# Reshaping a helical minibinder against HutX

Our target was HutX, a heme utilization carrier protein from Oceanospirillaceae, or possibly one domain of it: MTTPALPSDQVEPLLKALSQWHYCTVIVLHGGCVFEFKGPFPAGSFSHGYYNLNSHGKGFEGHLNLATIKQVSFQDKPHRGKESYAFVFEDEQGAAIFKVFVGRDTDGKLLDNQVEQFKAIQQHLRVNNSDGTES

We began with this 83-residue minibinder: MSESERELERLFRQVARTRAQRARLASYLGFAREIRRMRRRGASPEAIAILLIFLITEAREALAGLGELGRRIEAVLRRIVEE

Backbone model:
Amino acid sequence: MTTPALPSDQVEPLLKALSQWHYCTVIVLHGGCVFEFKGPFPAGSFSHGYYNLNSHGKGFEGHLNLATIKQVSFQDKPHRGKESYAFVFEDEQGAAIFKVFVGRDTDGKLLDNQVEQFKAIQQHLRVNNSDGTES
Amino acid sequence: MSESERELERLFRQVARTRAQRARLASYLGFAREIRRMRRRGASPEAIAILLIFLITEAREALAGLGELGRRIEAVLRRIVEE
């Protein structure tokens, strides 16, 4: 039914790859509050267990404790009536820490390259899990 | 610097005329080097596949109008990631 989540050793590679997304929406969830950032996904560097997002003041920044991000799930349900795709970075209990949505152009259409990338990763994980014989 | 990386830089000089084109092609080399580093550190094939998917999809789109030269660039990028 659903795609298995990406395990924790794939979080940092995904964050590095996302630096190519020149426009996306990042949703941060905390204490019933939702913060929404629109723009390029920041480049980052790994240091002492943190992935450090640095946009040089041109977007959001942060320090992601990789020890707390246990998996990444795929969200591909409509959002507010529109086709939508998001990587959901989850804690040990499976609760969303933050989400990264495929971006949209000025006409509100999903960016085709980002959709392709999202689906290619999702499909790669499904093939490996459904075979179960890849030893 | 490897021979594959030198070949890539020679090919880039044939196609990159603007600062933006040069920056884009340099980012592809950076991704390829990162994938190679991950492979050498023993990262899982699944983790490597994420970066590889992004590199291939970005390169194909950017190189689509370059014909044979674009195909050569993609082939060299794939070779670098396997070193």
């Amino acid at each position: 039914m659903t795609t298995p989540a990406l395990p924790s050793d794939q979080v940092e590679p995904l964050l590095k790859a996302l630096s190519q997304w020149h426009y996306c929406t990042v949703i941060v969830l905390h204490g019933g509050c939702v913060f929404e950032f629109k723009g390029p996904f920041p480049a980052g560097s790994f240091s002492h267990g943190y992935y450090n997002l640095n946009s040089h003041g041109k977007g959001f920044e942060g320090h992601l404790n990789l020890a707390t991000i246990k998996q990444v799930s795929f969200q591909d349900k409509p959002h507010r009536g529109k086709e939508s795709y998001a990587f959901v970075f989850e804690d040990e209990q499976g609760a969303a820490i933050f989400k990264v949505f495929v971006g949209r152009d000025t006409d509100g259409k999903l960016l085709d390259n980002q959709v392709e990338q999202f689906k290619a990763i999702q499909q790669h994980l499904r093939v490996n899990n459904s075979d179960g014989t890849e030893s | 610097m490897s021979e594959s990386e030198r070949e890539l830089e020679r090919l880039f000089r044939q196609v990159a005329r603007t600062r933006a084109q040069r920056a884009r092609l340099a980012s592809y080399l950076g991704f390829a080097r990162e994938i190679r580093r991950m492979r050498r550190r023993g990262a899982s094939p699944e983790a490597i596949a994420i970066l590889l998917i992004f590199l291939i999809t970005e390169a194909r789109e950017a190189l689509a109008g370059l014909g044979e030269l674009g195909r050569r660039i993609e082939a060299v990028l794939r070779r670098i990631v396997e070193e």

The site lay mainly on two helical stretches of the target, Q10 to Q20 and D112 to H124. Between them, target residues L14, A17, L18, W21 and I121 formed a hydrophobic patch, bordered by polar residues such as K16, N113, E116 and Q117. The binder laid its third helix along this surface, with its second helix alongside. Every structure and outcome here came from computational prediction, and nothing was measured in the laboratory.

## T57->Y + E61->L

The T57->Y + E61->L variant was compared with the starting design, and its predicted binding was judged worse. Binder T57 had rested against target E116 and Q117, hydrogen-bonding to the latter. Tyrosine lay against E116 and A120 and gave up that bond, while leucine at 61 touched target N113 as the glutamate had.

Elsewhere, binder E46 reached target Q10 and binder F54 reached L14. Perhaps these gains could not offset the lost bond and a greasy leucine on a polar edge, but the two changes were not separated.

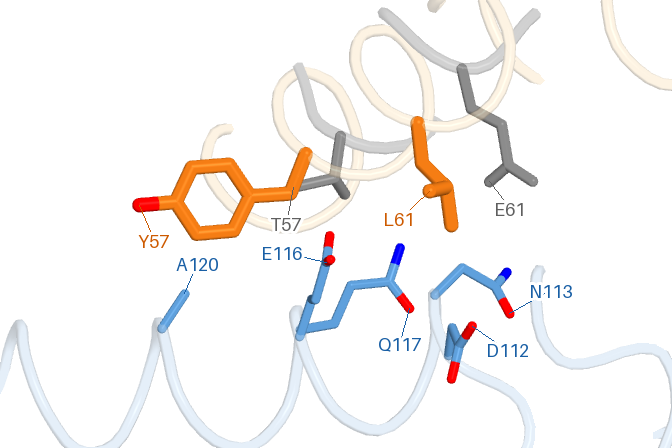
T57->Y + E61->L near target N113, E116, Q117 and A120, with old side chains gray, new ones orange and target residues blue. Here and below, any dashes link polar atoms that lie close in one sampled model; the text follows the consensus of the predictions, so the two can differ.

## F54->W + T57->Y

Now consider F54->W + T57->Y, which worsened predicted binding greatly. Binder F54 had sat in the hydrophobic patch against target A17, L18, W21, Q117 and I121, with T57 about a turn along the helix. With both enlarged, the binder could not be placed reliably. Crowding was plausible, though this pair alone could not tell us where.

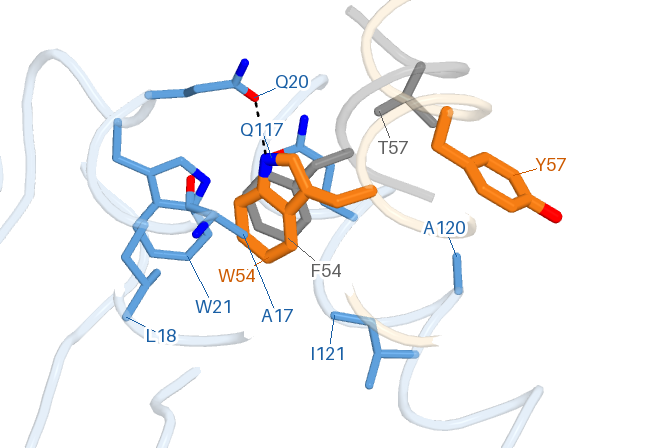
F54->W + T57->Y beside target A17, L18, W21, Q117, A120 and I121.

## I50->L

The I50->L variant was predicted to bind far less avidly than the best design so far, still the starting one. Binder I50 had nestled against target L6, Q10, L14 and I121, whereas leucine left no dependable arrangement of the complex. These two side chains have the same size but branch at different carbons, which suggested that shape mattered here beyond hydrophobicity.

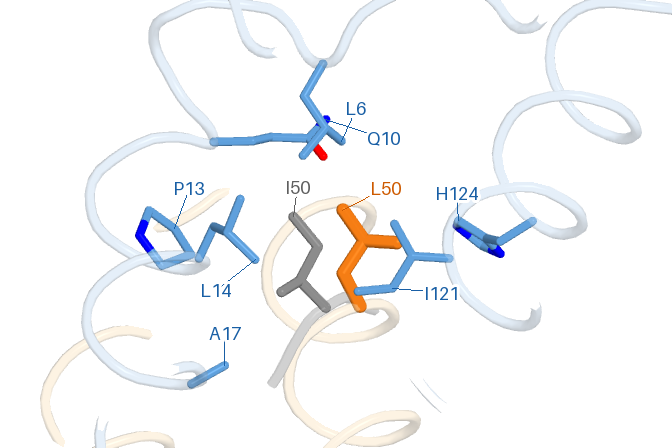
I50->L among target L6, Q10, P13, L14, I121 and H124.

## F54->D

For F54->D, the direction of predicted binding was steeply downward, and the binder's position became uncertain. Aspartate removed the ring that had covered target A17, L18, W21 and I121. It would also put a charge against nonpolar groups, which offer little in exchange for the water it must shed.

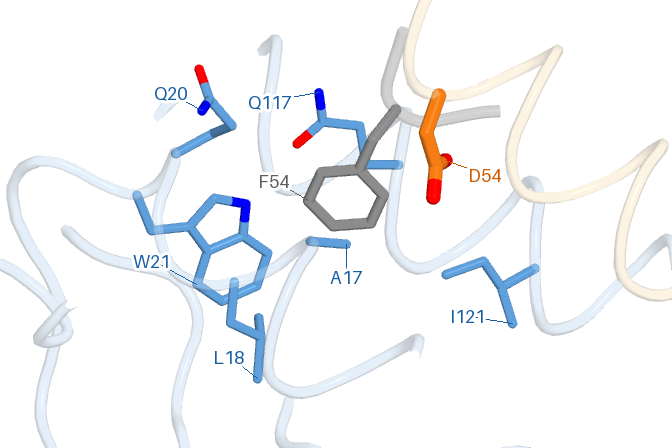
F54->D laid onto the earlier design's pose, near target A17, L18, W21, Q117 and I121.

## F54->W

Given F54->W alone, we would expect greatly diminished binding, according to the prediction. No convincing complex emerged, so tryptophan was enough to cause a large drop without T57->Y. It kept the aromatic character, and the likely trouble was that its double ring did not fit between target L18, W21 and I121 as phenylalanine had.

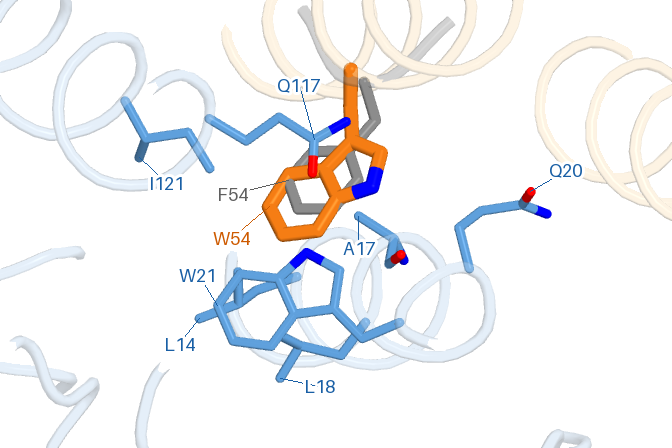
F54->W surrounded by target L14, A17, L18, W21, Q117 and I121.

## E34->R + A49->Q

Set against the best design so far, E34->R + A49->Q was judged far worse in predicted binding. Binder E34, on the second helix, had formed a salt bridge with target K16, and binder A49 had touched H124. Arginine would turn that attraction into repulsion, and glutamine would need more room than alanine. With no trustworthy docking and no single changes to compare, either remained a suspect.

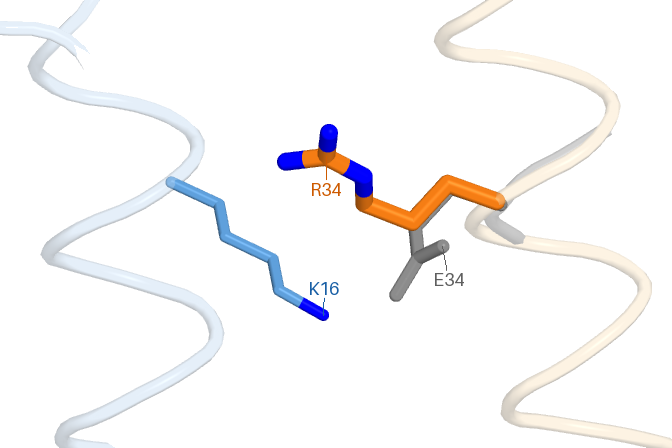
E34->R laid onto the earlier design's pose, next to target K16.

## E34->S + T57->P

Take E34->S + T57->P, which also lowered predicted binding sharply and left the interface unresolved. Serine could not form the salt bridge to target K16. Proline removed the hydroxyl available to target Q117 and, lacking a backbone amide hydrogen, may have distorted the binder's third helix. Either could have contributed.

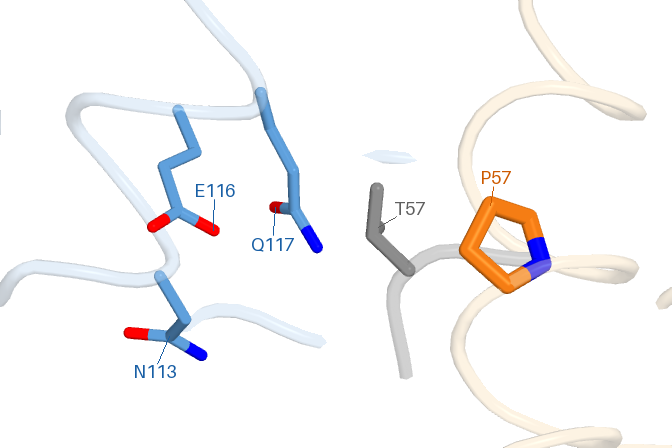
T57->P beside target N113, E116 and Q117.

## F31->Y + E61->Q

The F31->Y + E61->Q variant was predicted to bind far more avidly than the best design so far. Binder F31 had lain against target A17 and Q20. Tyrosine kept those contacts, and its hydroxyl added a hydrogen bond to Q117. At binder position 61, glutamine stayed against target N113 and also reached E116, forming a hydrogen bond with it.

Notice the chemistry: a glutamate near E116 would face a like charge, whereas a neutral amide could donate a hydrogen bond. Meanwhile, binder I50 gained target P13, F54 gained L14, and A49 drew away from H124. The new polar bonds plausibly helped, although neither change could be credited alone. Both were carried forward, and this became the best design so far.

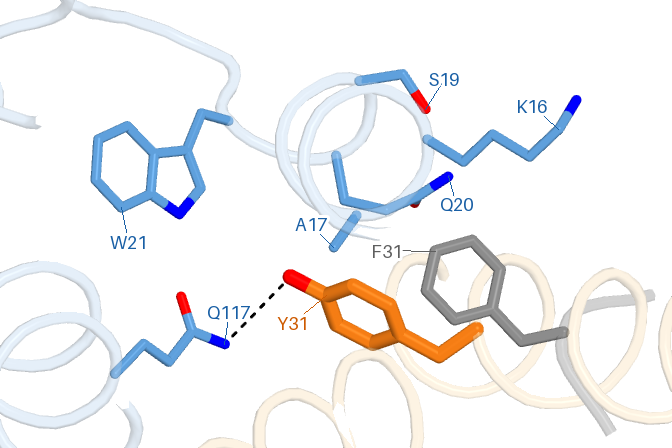
F31->Y near target K16, A17, Q20, W21 and Q117.

## A49->R

For A49->R, predicted binding moved downward from that new level. Binder A49 now only grazed target H124, and arginine leaned fully against it. So an added contact came with a worse result. The contacts did not explain why, although restraining a long, charged side chain may have cost more than it returned.

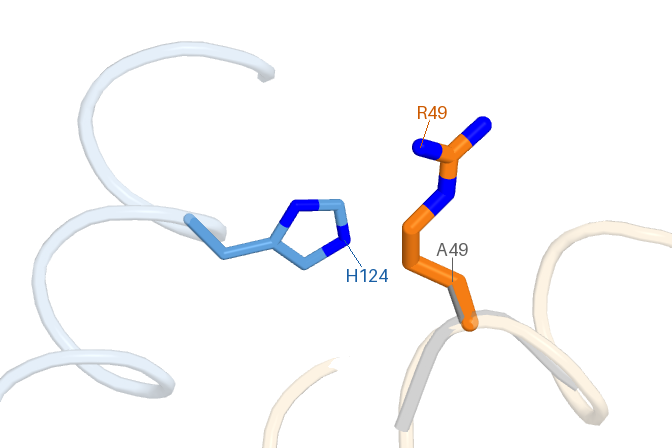
A49->R next to target H124.

## S27->E + A49->R

Given S27->E + A49->R, the expected binding was greatly diminished, with no settled position for the binder. Binder S27 had just brushed target Q20 and H22, as A49 had brushed H124. Because A49->R alone had done less harm, the glutamate appeared to add to the damage, at least in this combination. Its length or charge may have suited that edge poorly.

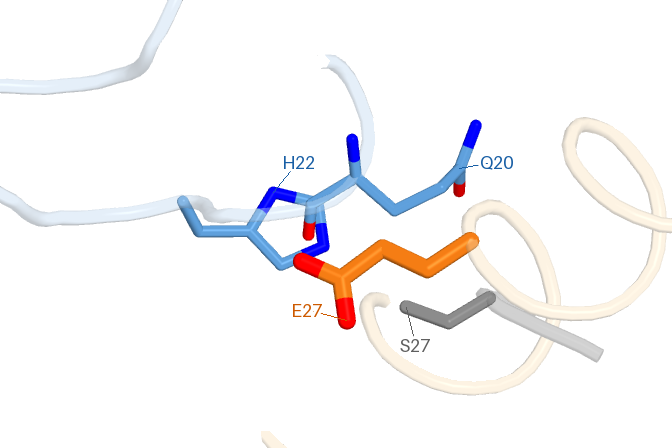
S27->E laid onto the earlier design's pose, near target Q20 and H22.

## R24->T + Y31->P

When R24->T + Y31->P was weighed against the best design so far, its predicted binding came out far worse. Binder R24 had made only glancing contact with target N113, while Y31 had covered A17 and Q20 and bonded to Q117. The new complex was too uncertain to read. Proline would remove both ring and hydroxyl and could bend the second helix, though the threonine's share was unknown.

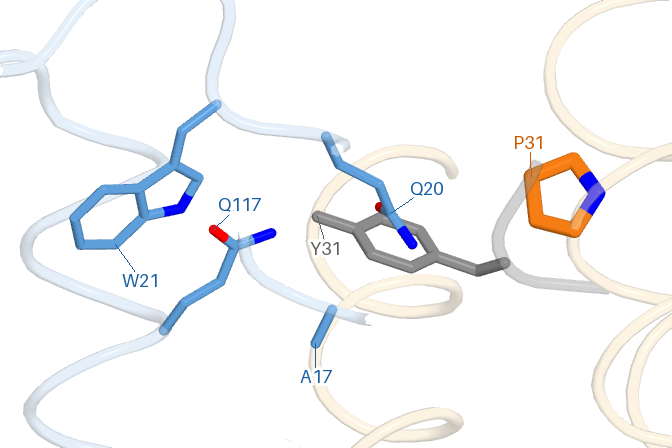
Y31->P beside target A17, Q20, W21 and Q117.

## I50->V + I53->R

Consider next I50->V + I53->R, which reduced predicted binding severely and gave no credible docking. Binder I50 had fitted against target Q10, P13, L14 and I121, and I53 against A120, I121 and H124. Valine would shorten one side chain, and arginine would bring a charge to a largely nonpolar contact. Together they probably disrupted the packing around target I121.

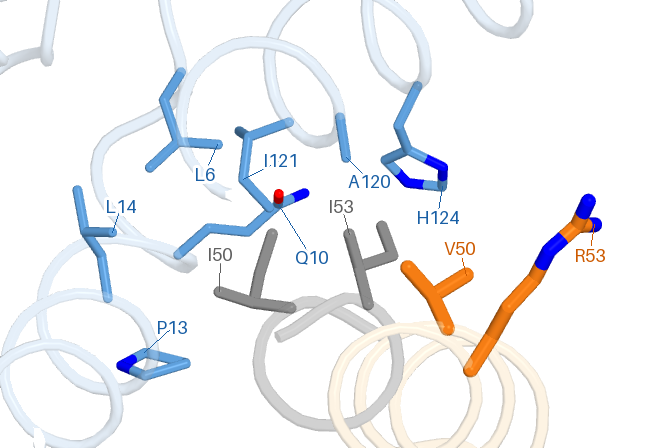
I50->V + I53->R laid onto the earlier design's pose, near target L14, A120, I121 and H124.

## A23->E + I50->Y

The A23->E + I50->Y variant was predicted to bind much less avidly than the best design so far, and its placement was unreliable. Binder A23 had scarcely reached target H22, whereas I50 had been tucked between L14 and I121. A bulky tyrosine might not fit where even leucine had fared badly, but the glutamate could also have played a part.

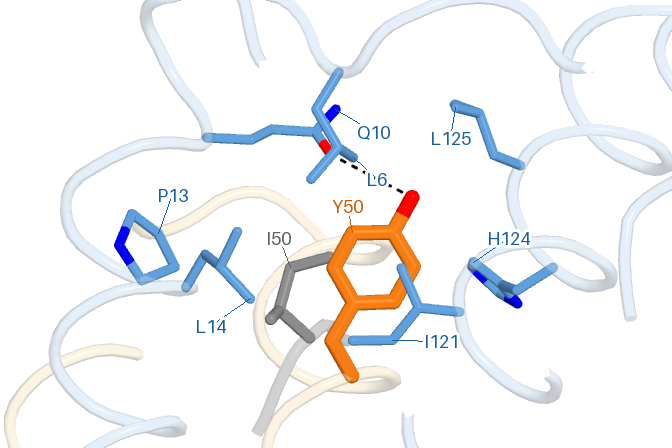
I50->Y among target L6, Q10, P13, L14, I121 and H124.

## F54->V

For F54->V, predicted binding headed sharply downward, and no clear interface remained. Binder F54 had by now been contacting target L14, A17, L18, W21, Q117 and I121, with a backbone hydrogen bond to Q117. Valine was hydrophobic but probably too short to fill that space. Taken with tryptophan and aspartate, it suggested a pocket closely matched to phenylalanine.

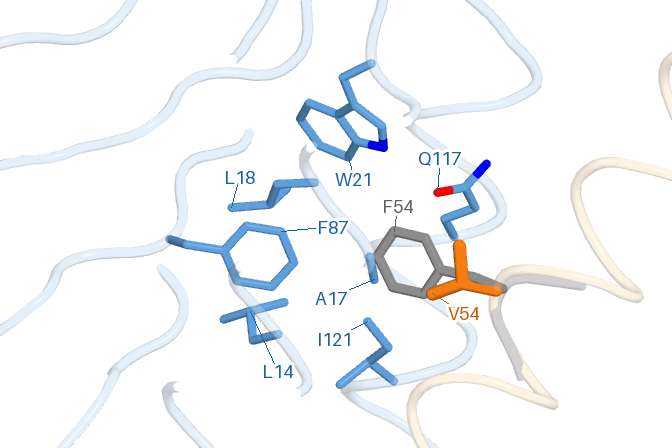
F54->V facing target L14, A17, L18, W21, F87, Q117 and I121.

## I50->V + F54->V

Given I50->V + F54->V, the prediction was again for much diminished binding, without a dependable complex. Both binder side chains had pressed on target L14 and I121, and shrinking them would presumably leave that surface underfilled. Since F54->V had caused a large drop by itself, we learned little about valine at 50.

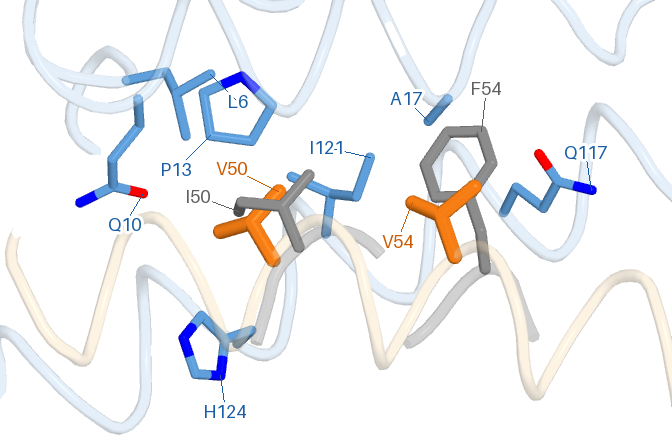
I50->V + F54->V near target Q10, P13, A17, Q117 and I121.

## L51->Y + I53->A

The L51->Y + I53->A variant was compared with the best design so far and judged far worse in predicted binding. Binder L51 had rested on target P13 and A17, and I53 on A120, I121 and H124. Tyrosine may have crowded one side of the helix while alanine left a gap on the other. The modelled complex was too doubtful to tell.

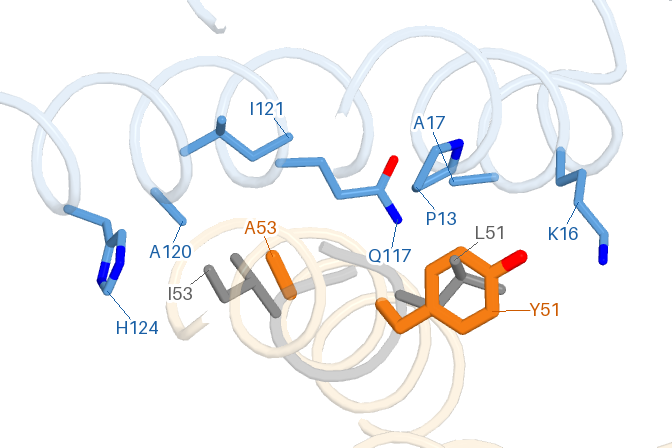
L51->Y + I53->A near target P13, K16, A17, A120, I121 and H124.

## Y28->L

Now take Y28->L, which improved predicted binding greatly over the best design so far. At this position on the binder's second helix, neither tyrosine nor leucine made a lasting contact with the target. Binder E34 even lost its salt bridge to target K16, so the contacts did not account for the gain. Leucine favors helices and might have steadied the binder's own fold, but that was only a conjecture. The change was kept.

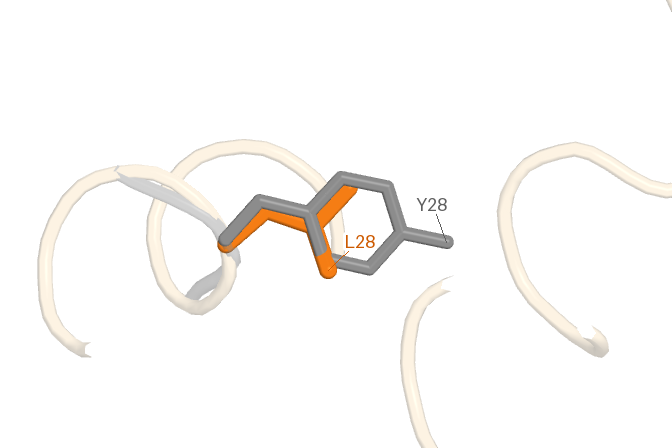
Y28->L, with no target residue close enough to be drawn.

## The final design and what HutX asks of a binder

The best design overall carried Y28->L + F31->Y + E61->Q. It had a confidently modelled interface and was predicted to bind far better than the start.

Here is its sequence: MSESERELERLFRQVARTRAQRARLASLLGYAREIRRMRRRGASPEAIAILLIFLITEARQALAGLGELGRRIEAVLRRIVEE

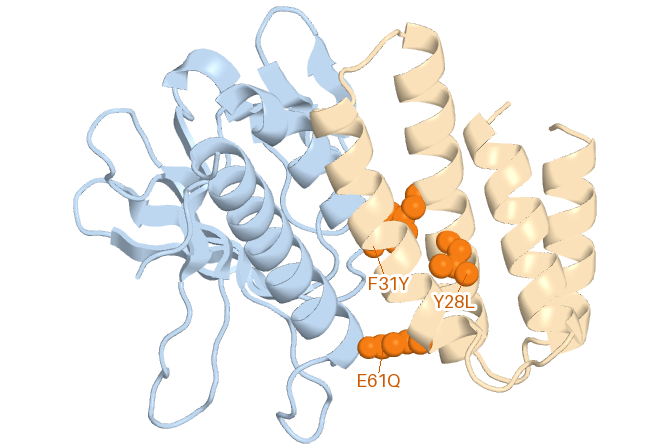
The whole final complex, with the target pale blue, the binder pale orange and side chains that differ from the start as orange spheres.

So what did the predictions favor? At the center, they favored closely fitted hydrophobic side chains: binder F54 against target L14, A17, L18, W21 and I121, and binder I50 against Q10, P13, L14 and I121. Binder L51 and I53 flanked these, although neither was changed alone, and M38 and A47 helped cover target P13.

Around that core, they favored polar partners. Binder Y31 bonded to target Q117, E58 to N113, and Q61 to E116 and the backbone of N113, with the compact T57 resting on E116 and Q117. The salt bridge to target K16 appeared dispensable, since the final design lacked it and even held binder R37 near that like charge. Away from the interface, leucine was preferred to tyrosine at binder position 28.

The predictions argued against changing the size, shape or charge of the side chains at binder positions 50 and 54, and against arginine at 49. Less firmly, because these came only in paired changes, they discouraged prolines in the contacting helices, glutamate at 27, and loss of the hydrophobic side chain at 53.